Q: The target is a NadR/Ttd14 AAA domain-containing protein from Actinomycetota, with this sequence: MSVPKTPAAPVQVISLIGGECSGKSTLATELAATLDGVFVVEQLRLFVDEHGRTPAEQEQAGIFKAQVAAEALAEQTARSAGKSWVIGDPAALMTAIYSIAYFDDRSLLDEAVEHQFRYALTIWCDIDLPWQADGDQRDGPHERERVHRVIADVVASEHLDVLKVQGSVNERVDQVVAALGSASRS

The starting minibinder is: QRHDVFDEFYLERLKIILEQVMEVGPDDEELEELKEVVKELVADFDDDDAEDIESFFEKAVRERRERR

Computed backbone of the complex, before any changes:
Amino acid sequence: MSVPKTPAAPVQVISLIGGECSGKSTLATELAATLDGVFVVEQLRLFVDEHGRTPAEQEQAGIFKAQVAAEALAEQTARSAGKSWVIGDPAALMTAIYSIAYFDDRSLLDEAVEHQFRYALTIWCDIDLPWQADGDQRDGPHERERVHRVIADVVASEHLDVLKVQGSVNERVDQVVAALGSASRS
Amino acid sequence: QRHDVFDEFYLERLKIILEQVMEVGPDDEELEELKEVVKELVADFDDDDAEDIESFFEKAVRERRERR
């Protein structure tokens, strides 16, 4: 292990959770631009692009680990580029959430909850905002509602520290920036 | 392959991402930190897969140092 070099500001990870059509990806993109941060590409998206299908139950662990790896390596990229922020869309926790929602499989949950402690901030994009979802989401209302319910249940039962954001993208960015300013002490 | 498909996906992604990190041009101290991160990321793999990734990383480090 090398000796820490000249003190640079520590790199911090902001992650997002939220269901389909919650505005999560739009917010993540705007935050990366606003904070001049390193954006972490969603590994589930890369899997789907490469395979032309969603993952099977046994493939979820690999996607979870790929997201964790992408975050860790983005922190190294940020350090080398002199940047302070990494923006993860989504938090690795969302892979565990999907495993519960689609496969009733909780095997990733403990590790994913432990991983939450690595994030400086987790932002929860609510699907019940007045903003209209676009037509690209799955139109199965039970699946969308189930994912939302699983997020809420996990956040509550595991006592996860999350910032719930509402409103337009610009209002949500303002809420995050305000939280980052106050979180420097409490 | 005797192990399941998720390990193959993870190994492939890890190599791609490591190449991307190397393109940023980390210094020697950052490379030592990155080596420890790599060890942590492959800790769940069998010894052959972990060694493959670590050897891949060490080769990339050597090639970058020769270009400095």

A: Every structure and binding effect discussed here is a computational prediction, not a measurement.

Q: The first trial is E32D, at a residue in the binder's second helix with no steady target contact. Would it disrupt binding?

A: No, predicted binding looks undisturbed. The shorter aspartate keeps the charge and also makes no lasting contact. The starting design stays.

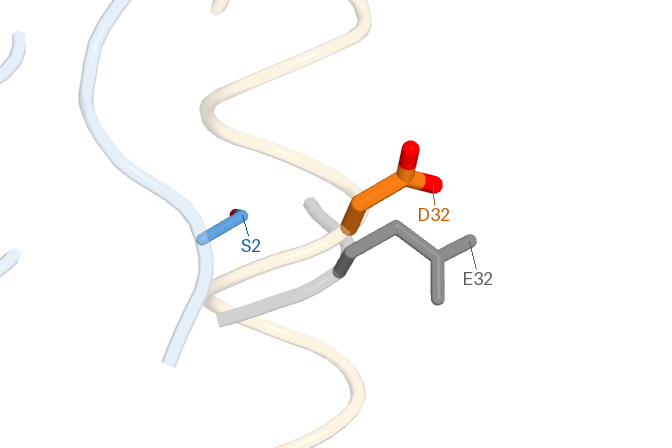
E32D near target S2, with the old side chain gray, the new one orange and target residues blue. In every panel, a dashed line is a polar contact in that particular model; the description keeps to bonds found in a majority of the models.

Q: In the binder's first helix, F9 rests against target F47, I63 and A66. In its second, E30 forms a salt bridge with target K5 and a hydrogen bond with S80. Is F9W/E30Q a downgrade?

A: No, a predicted upgrade, and both edits are kept. W9 retains those neighbors, reaches target H51 and hydrogen-bonds to E50. Q30 gives up the salt bridge but still holds target S80. Tryptophan's larger ring and NH donor plausibly suit this partly polar patch, though neither edit is tested alone.

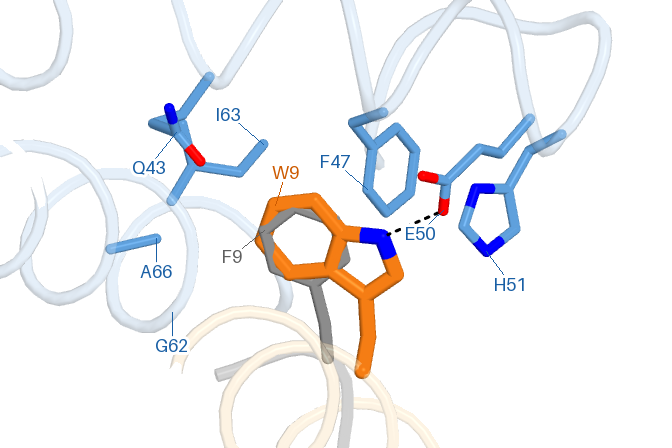
F9W among target F47, E50, H51, I63 and A66.

Q: W9 occupies that patch, while binder L41, in the second helix, lies against target A69 and L73. Weaker or stronger with W9S/L41F?

A: Far weaker, by prediction, with no reliable placement on the target. Serine removes a large anchoring ring and phenylalanine may crowd its site; either could be responsible.

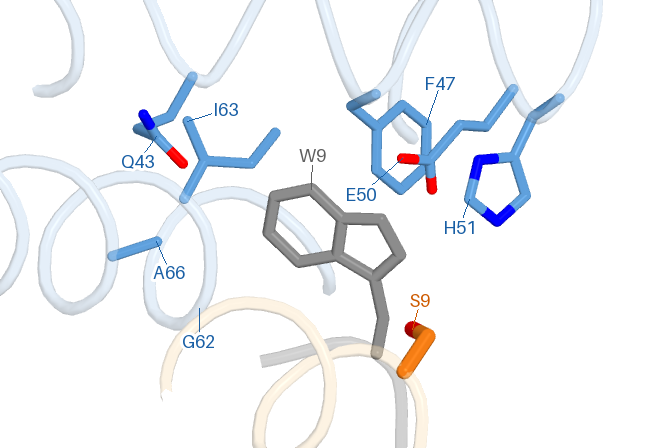
W9S, laid onto the earlier design's pose, near target F47, E50 and I63.

Q: Binder R13, in the first helix, hydrogen-bonds to target Q43 and pairs with E50. Binder L34, in the second, touches target Q76. What is the expected outcome of R13H/L34F?

A: Binding is expected to diminish. H13 keeps target Q43 and meets L46 but loses the salt bridge. F34 adds target L73, while binder Q30 loses its hydrogen bond to S80. The lost polar links may outweigh the added contacts.

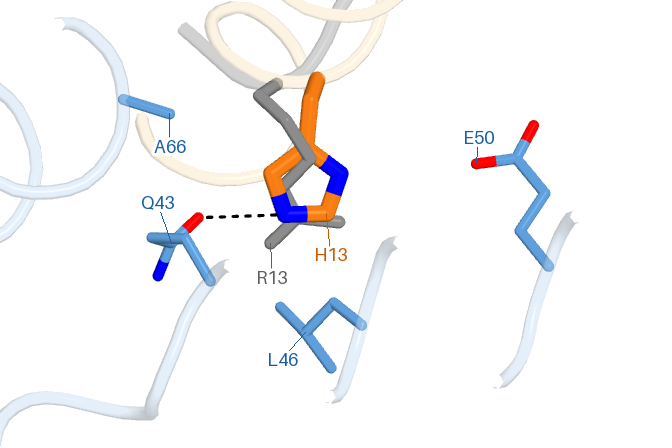
R13H beside target Q43, L46 and E50.

Q: Starting from the same arginine and leucine, is R13G/L34I worth synthesizing, judging by predicted affinity?

A: No, it is predicted to bind far worse. G13 makes no steady contact, and although I34 still touches target Q76, the hydrogen bonds from W9 to target E50 and Q30 to target S80 vanish. Glycine may loosen the helix as well as removing a side chain, but isoleucine could share the blame.

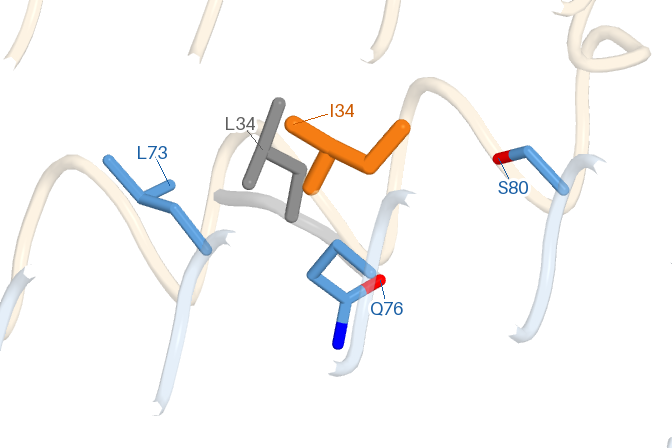
L34I near target L73, Q76 and S80.

Q: D44, in a binder loop, forms a salt bridge with target K65. Would D44S disrupt binding?

A: Yes, predicted binding suffers. Neutral serine finds no steady partner, and since this edit comes alone, the charge pair appears to matter.

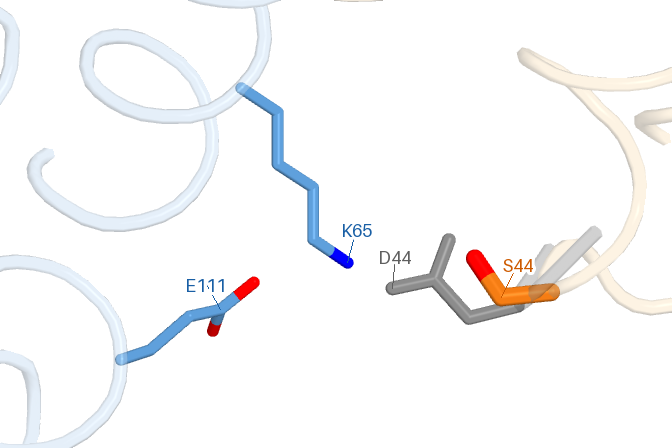
D44S near target K65 and E111.

Q: In the binder's first helix, I16 has no steady target contact and I17 sits against target A70 and L73. Is I16R/I17E a downgrade?

A: No, a predicted upgrade, so both edits join the best design so far. R16 stays off the target, and E17 retains only target L73. The contacts do not explain the gain.

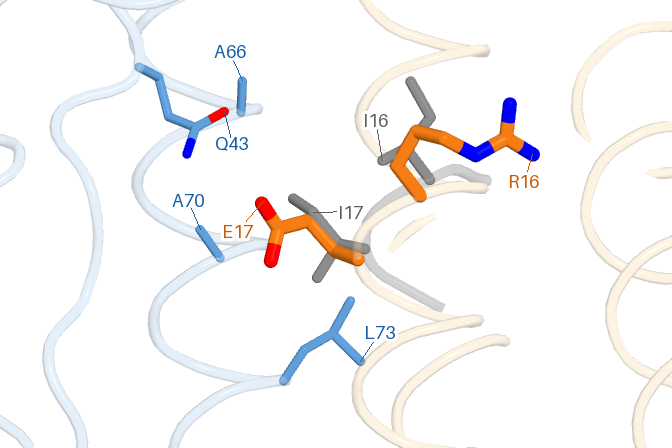
I16R/I17E near target Q43, A70 and L73.

Q: In this design, binder R13 leans on target L46. Weaker or stronger with R13V?

A: Weaker, in the prediction. Valine only grazes target Q43 and A66, and binder F6 loses target F47. Arginine's reach seems useful, which fits the earlier histidine and glycine results.

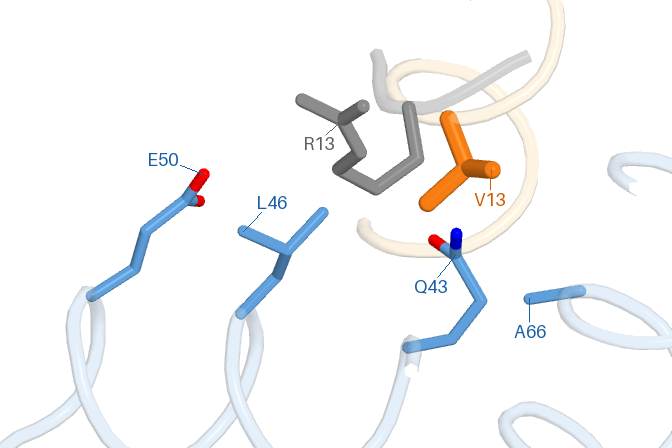
R13V near target Q43, L46 and A66.

Q: Binder Y10, in the first helix, covers target K65 and A66. Binder E33, in the second, forms a salt bridge with target R79. What is expected of Y10E/E33V?

A: Predicted binding is about the same, so neither is kept. E10 touches target G62 instead, and V33 merely brushes Q76. Binder R13 regains its hydrogen bond to target Q43 and binder E17 reaches A70, which may offset the losses.

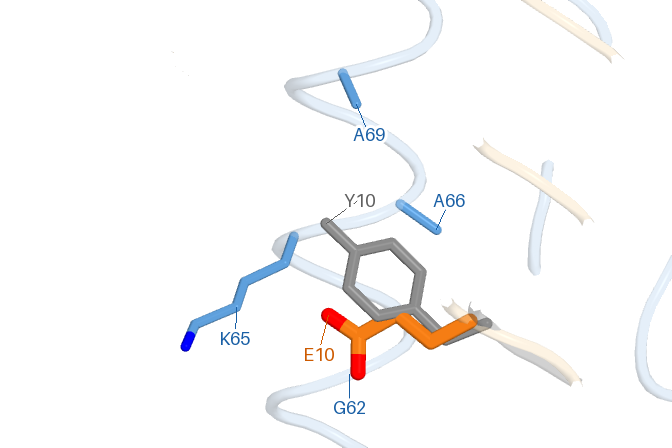
Y10E near target G62, K65 and A66.

Q: Binder E17 touches target L73, and binder L34 touches target Q76. Is E17R/L34V worth synthesizing?

A: No, it is expected to bind worse. R17 adds target A70 and V34 keeps Q76, but binder Q30 again loses its hydrogen bond to S80. That also happens with phenylalanine and isoleucine at 34, so leucine may help seat the second helix. The charge reversal at 17 could contribute too.

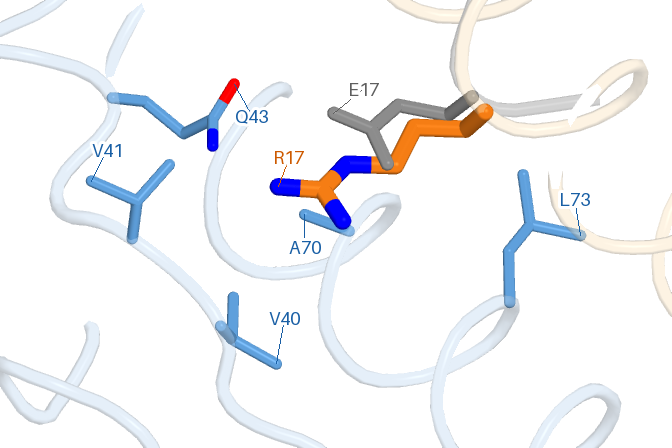
E17R near target Q43, A70 and L73.

Q: With binder Y10 against target K65 and A66, and binder E17 against L73, would Y10K/E17S disrupt binding?

A: No, modelled binding looks undisturbed, and the best design so far stays. K10 meets target G62, and S17 still touches L73. Position 10 has now accepted either charge in paired edits, suggesting its aromatic ring is dispensable.

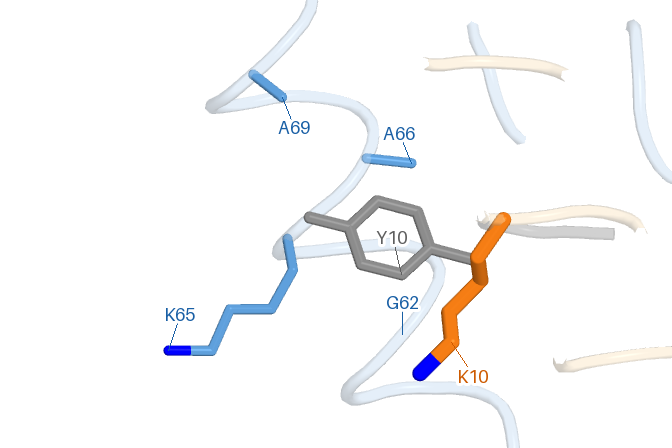
Y10K near target G62, K65 and A66.

Q: V5, early in the binder's first helix, has no steady target contact. Is V5D a downgrade?

A: No, a predicted upgrade, and it is carried forward. D5 only skims target H51, but binder E17 gains a hydrogen bond to target Q43 and contact with A70. The benefit may be indirect: aspartate often stabilizes the start of a helix and could adjust how this one sits.

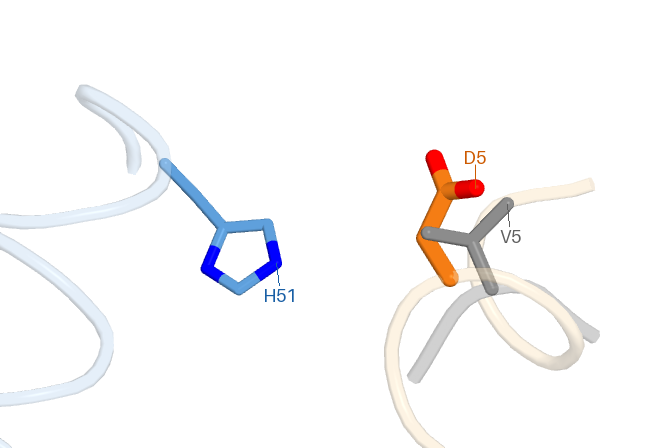
V5D beside target H51.

Q: Binder F6, next along that helix, nestles among target F47, E59, G62 and I63. Weaker or stronger with F6H?

A: Weaker, as modelled. Histidine retains only target E59, and a returning hydrogen bond from binder R13 to target Q43 does not make up for it. The smaller, polar ring probably fits poorly against the hydrophobic F47 and I63.

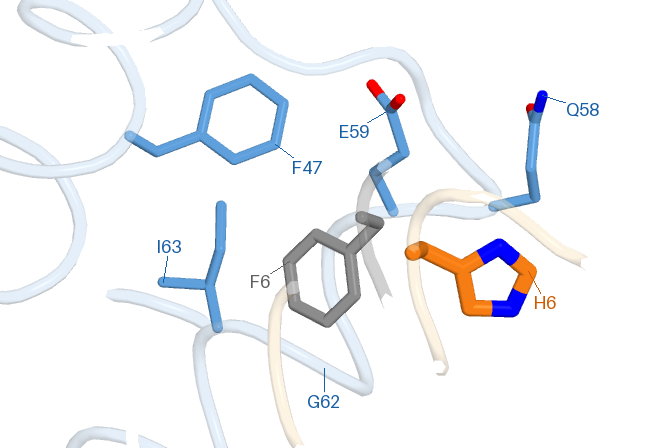
F6H among target F47, E59, G62 and I63.

Q: Binder E33 still pairs with target R79. What is the expected outcome of E33Q?

A: Binding is expected to stay about the same, and the edit is not kept. Glutamine replaces the salt bridge with a hydrogen bond to the same arginine. Together with the valine result, this suggests the charge here matters little.

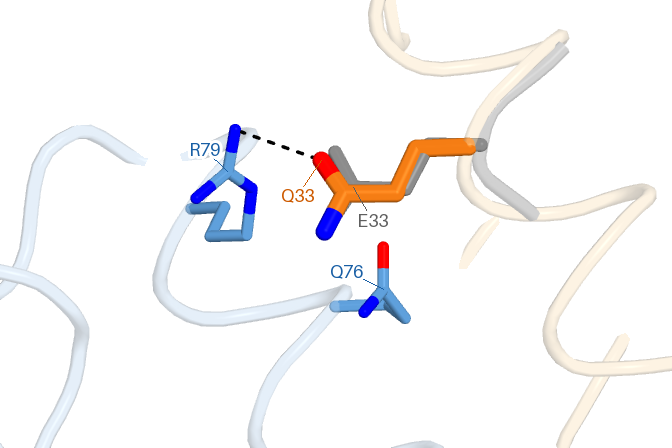
E33Q near target Q76 and R79.

Q: In the binder's first helix, R2 makes no steady target contact, while V21 fits against target L73 and Q76. Is R2T/V21I worth synthesizing?

A: No, it is predicted to bind worse. T2 stays clear of the target, and I21 keeps only L73. Binder L18 loses target L73, and binder Q30 its hydrogen bond to S80. Isoleucine's extra bulk may disturb a snug fit, though an effect of R2T cannot be excluded.

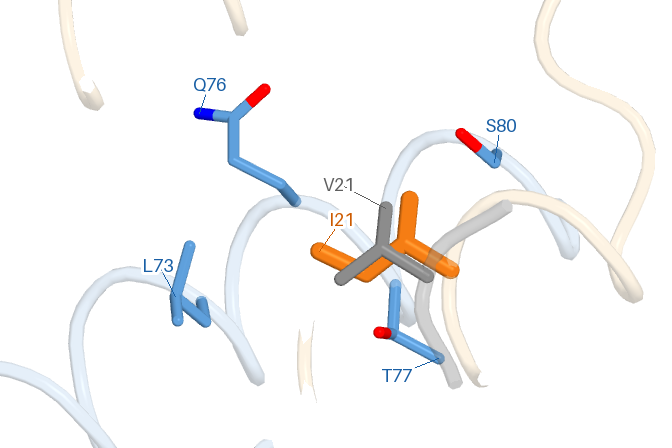
V21I near target L73, Q76 and S80.

Q: Binder L18, in the same helix, joins V21 against target L73, and V21 also meets Q76. Would L18N/V21A disrupt binding?

A: Yes, severely: the prediction no longer settles on a credible complex. Making one side chain polar and shrinking the other probably strips the hydrophobic cover from target L73, and may weaken the binder's own core.

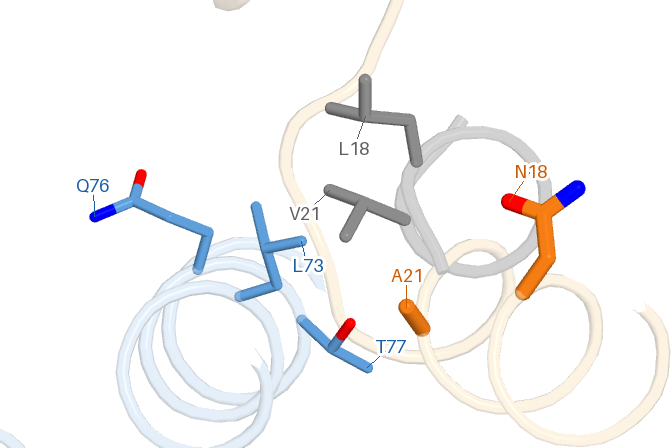
L18N/V21A, laid onto the earlier design's pose, near target L73, Q76 and T77.

Q: Binder Y10 rests on target K65 and A66, and binder L34 on Q76. Is Y10A/L34K a downgrade?

A: Yes, a large predicted downgrade. A10 touches target G62, and K34 trades Q76 for a hydrogen bond to S80. Binder R13, V21 and V24 lose target L46, Q76 and A81, respectively. Since position 10 tolerates other changes, a charge replacing leucine is the likelier cause, although alanine is not tested alone.

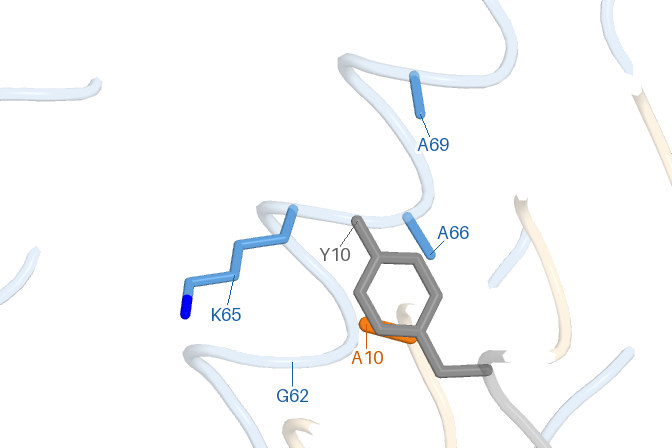
Y10A near target G62, K65 and A66.

Q: Which design is best overall?

A: The one carrying V5D/F9W/I16R/I17E/E30Q, which is predicted to bind far better than the start, with a confidently modelled interface: QRHDDFDEWYLERLKRELEQVMEVGPDDEQLEELKEVVKELVADFDDDDAEDIESFFEKAVRERRERR

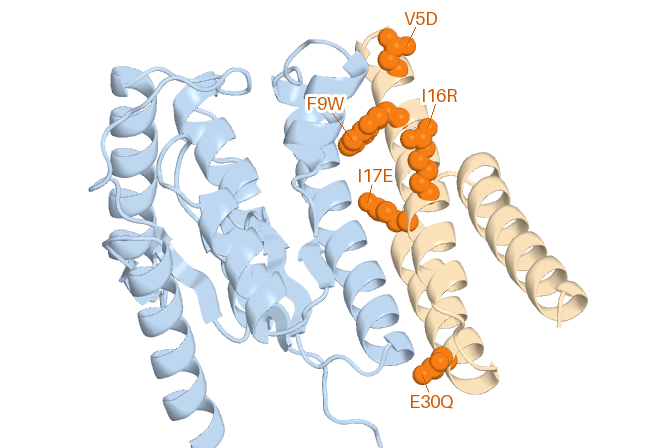
The final complex, with the target pale blue, the binder pale orange and side chains changed from the start as orange spheres.

Q: What does this target want from a binder?

A: The predictions favor large aromatics at binder positions 6 and 9 against target F47 and I63, with W9 also hydrogen-bonding to E50. They favor closely fitting aliphatic side chains around target L73 and Q76, supplied by binder L18, V21, L34 and L41, although that evidence comes from paired edits.

Among polar residues, they favor a long arginine at binder position 13, an aspartate at 44 facing target K65, and an aspartate at 5. Binder Q30 bonding to target S80 and binder E17 bonding to target Q43 belong to the best design, though neither is tested alone. Binder positions 10, 32 and 33 look more forgiving.

The changes to avoid, on these predictions, are shrinking the aromatic anchors, shortening R13, removing the charge of D44, and resizing the binder's aliphatic cluster or making it polar.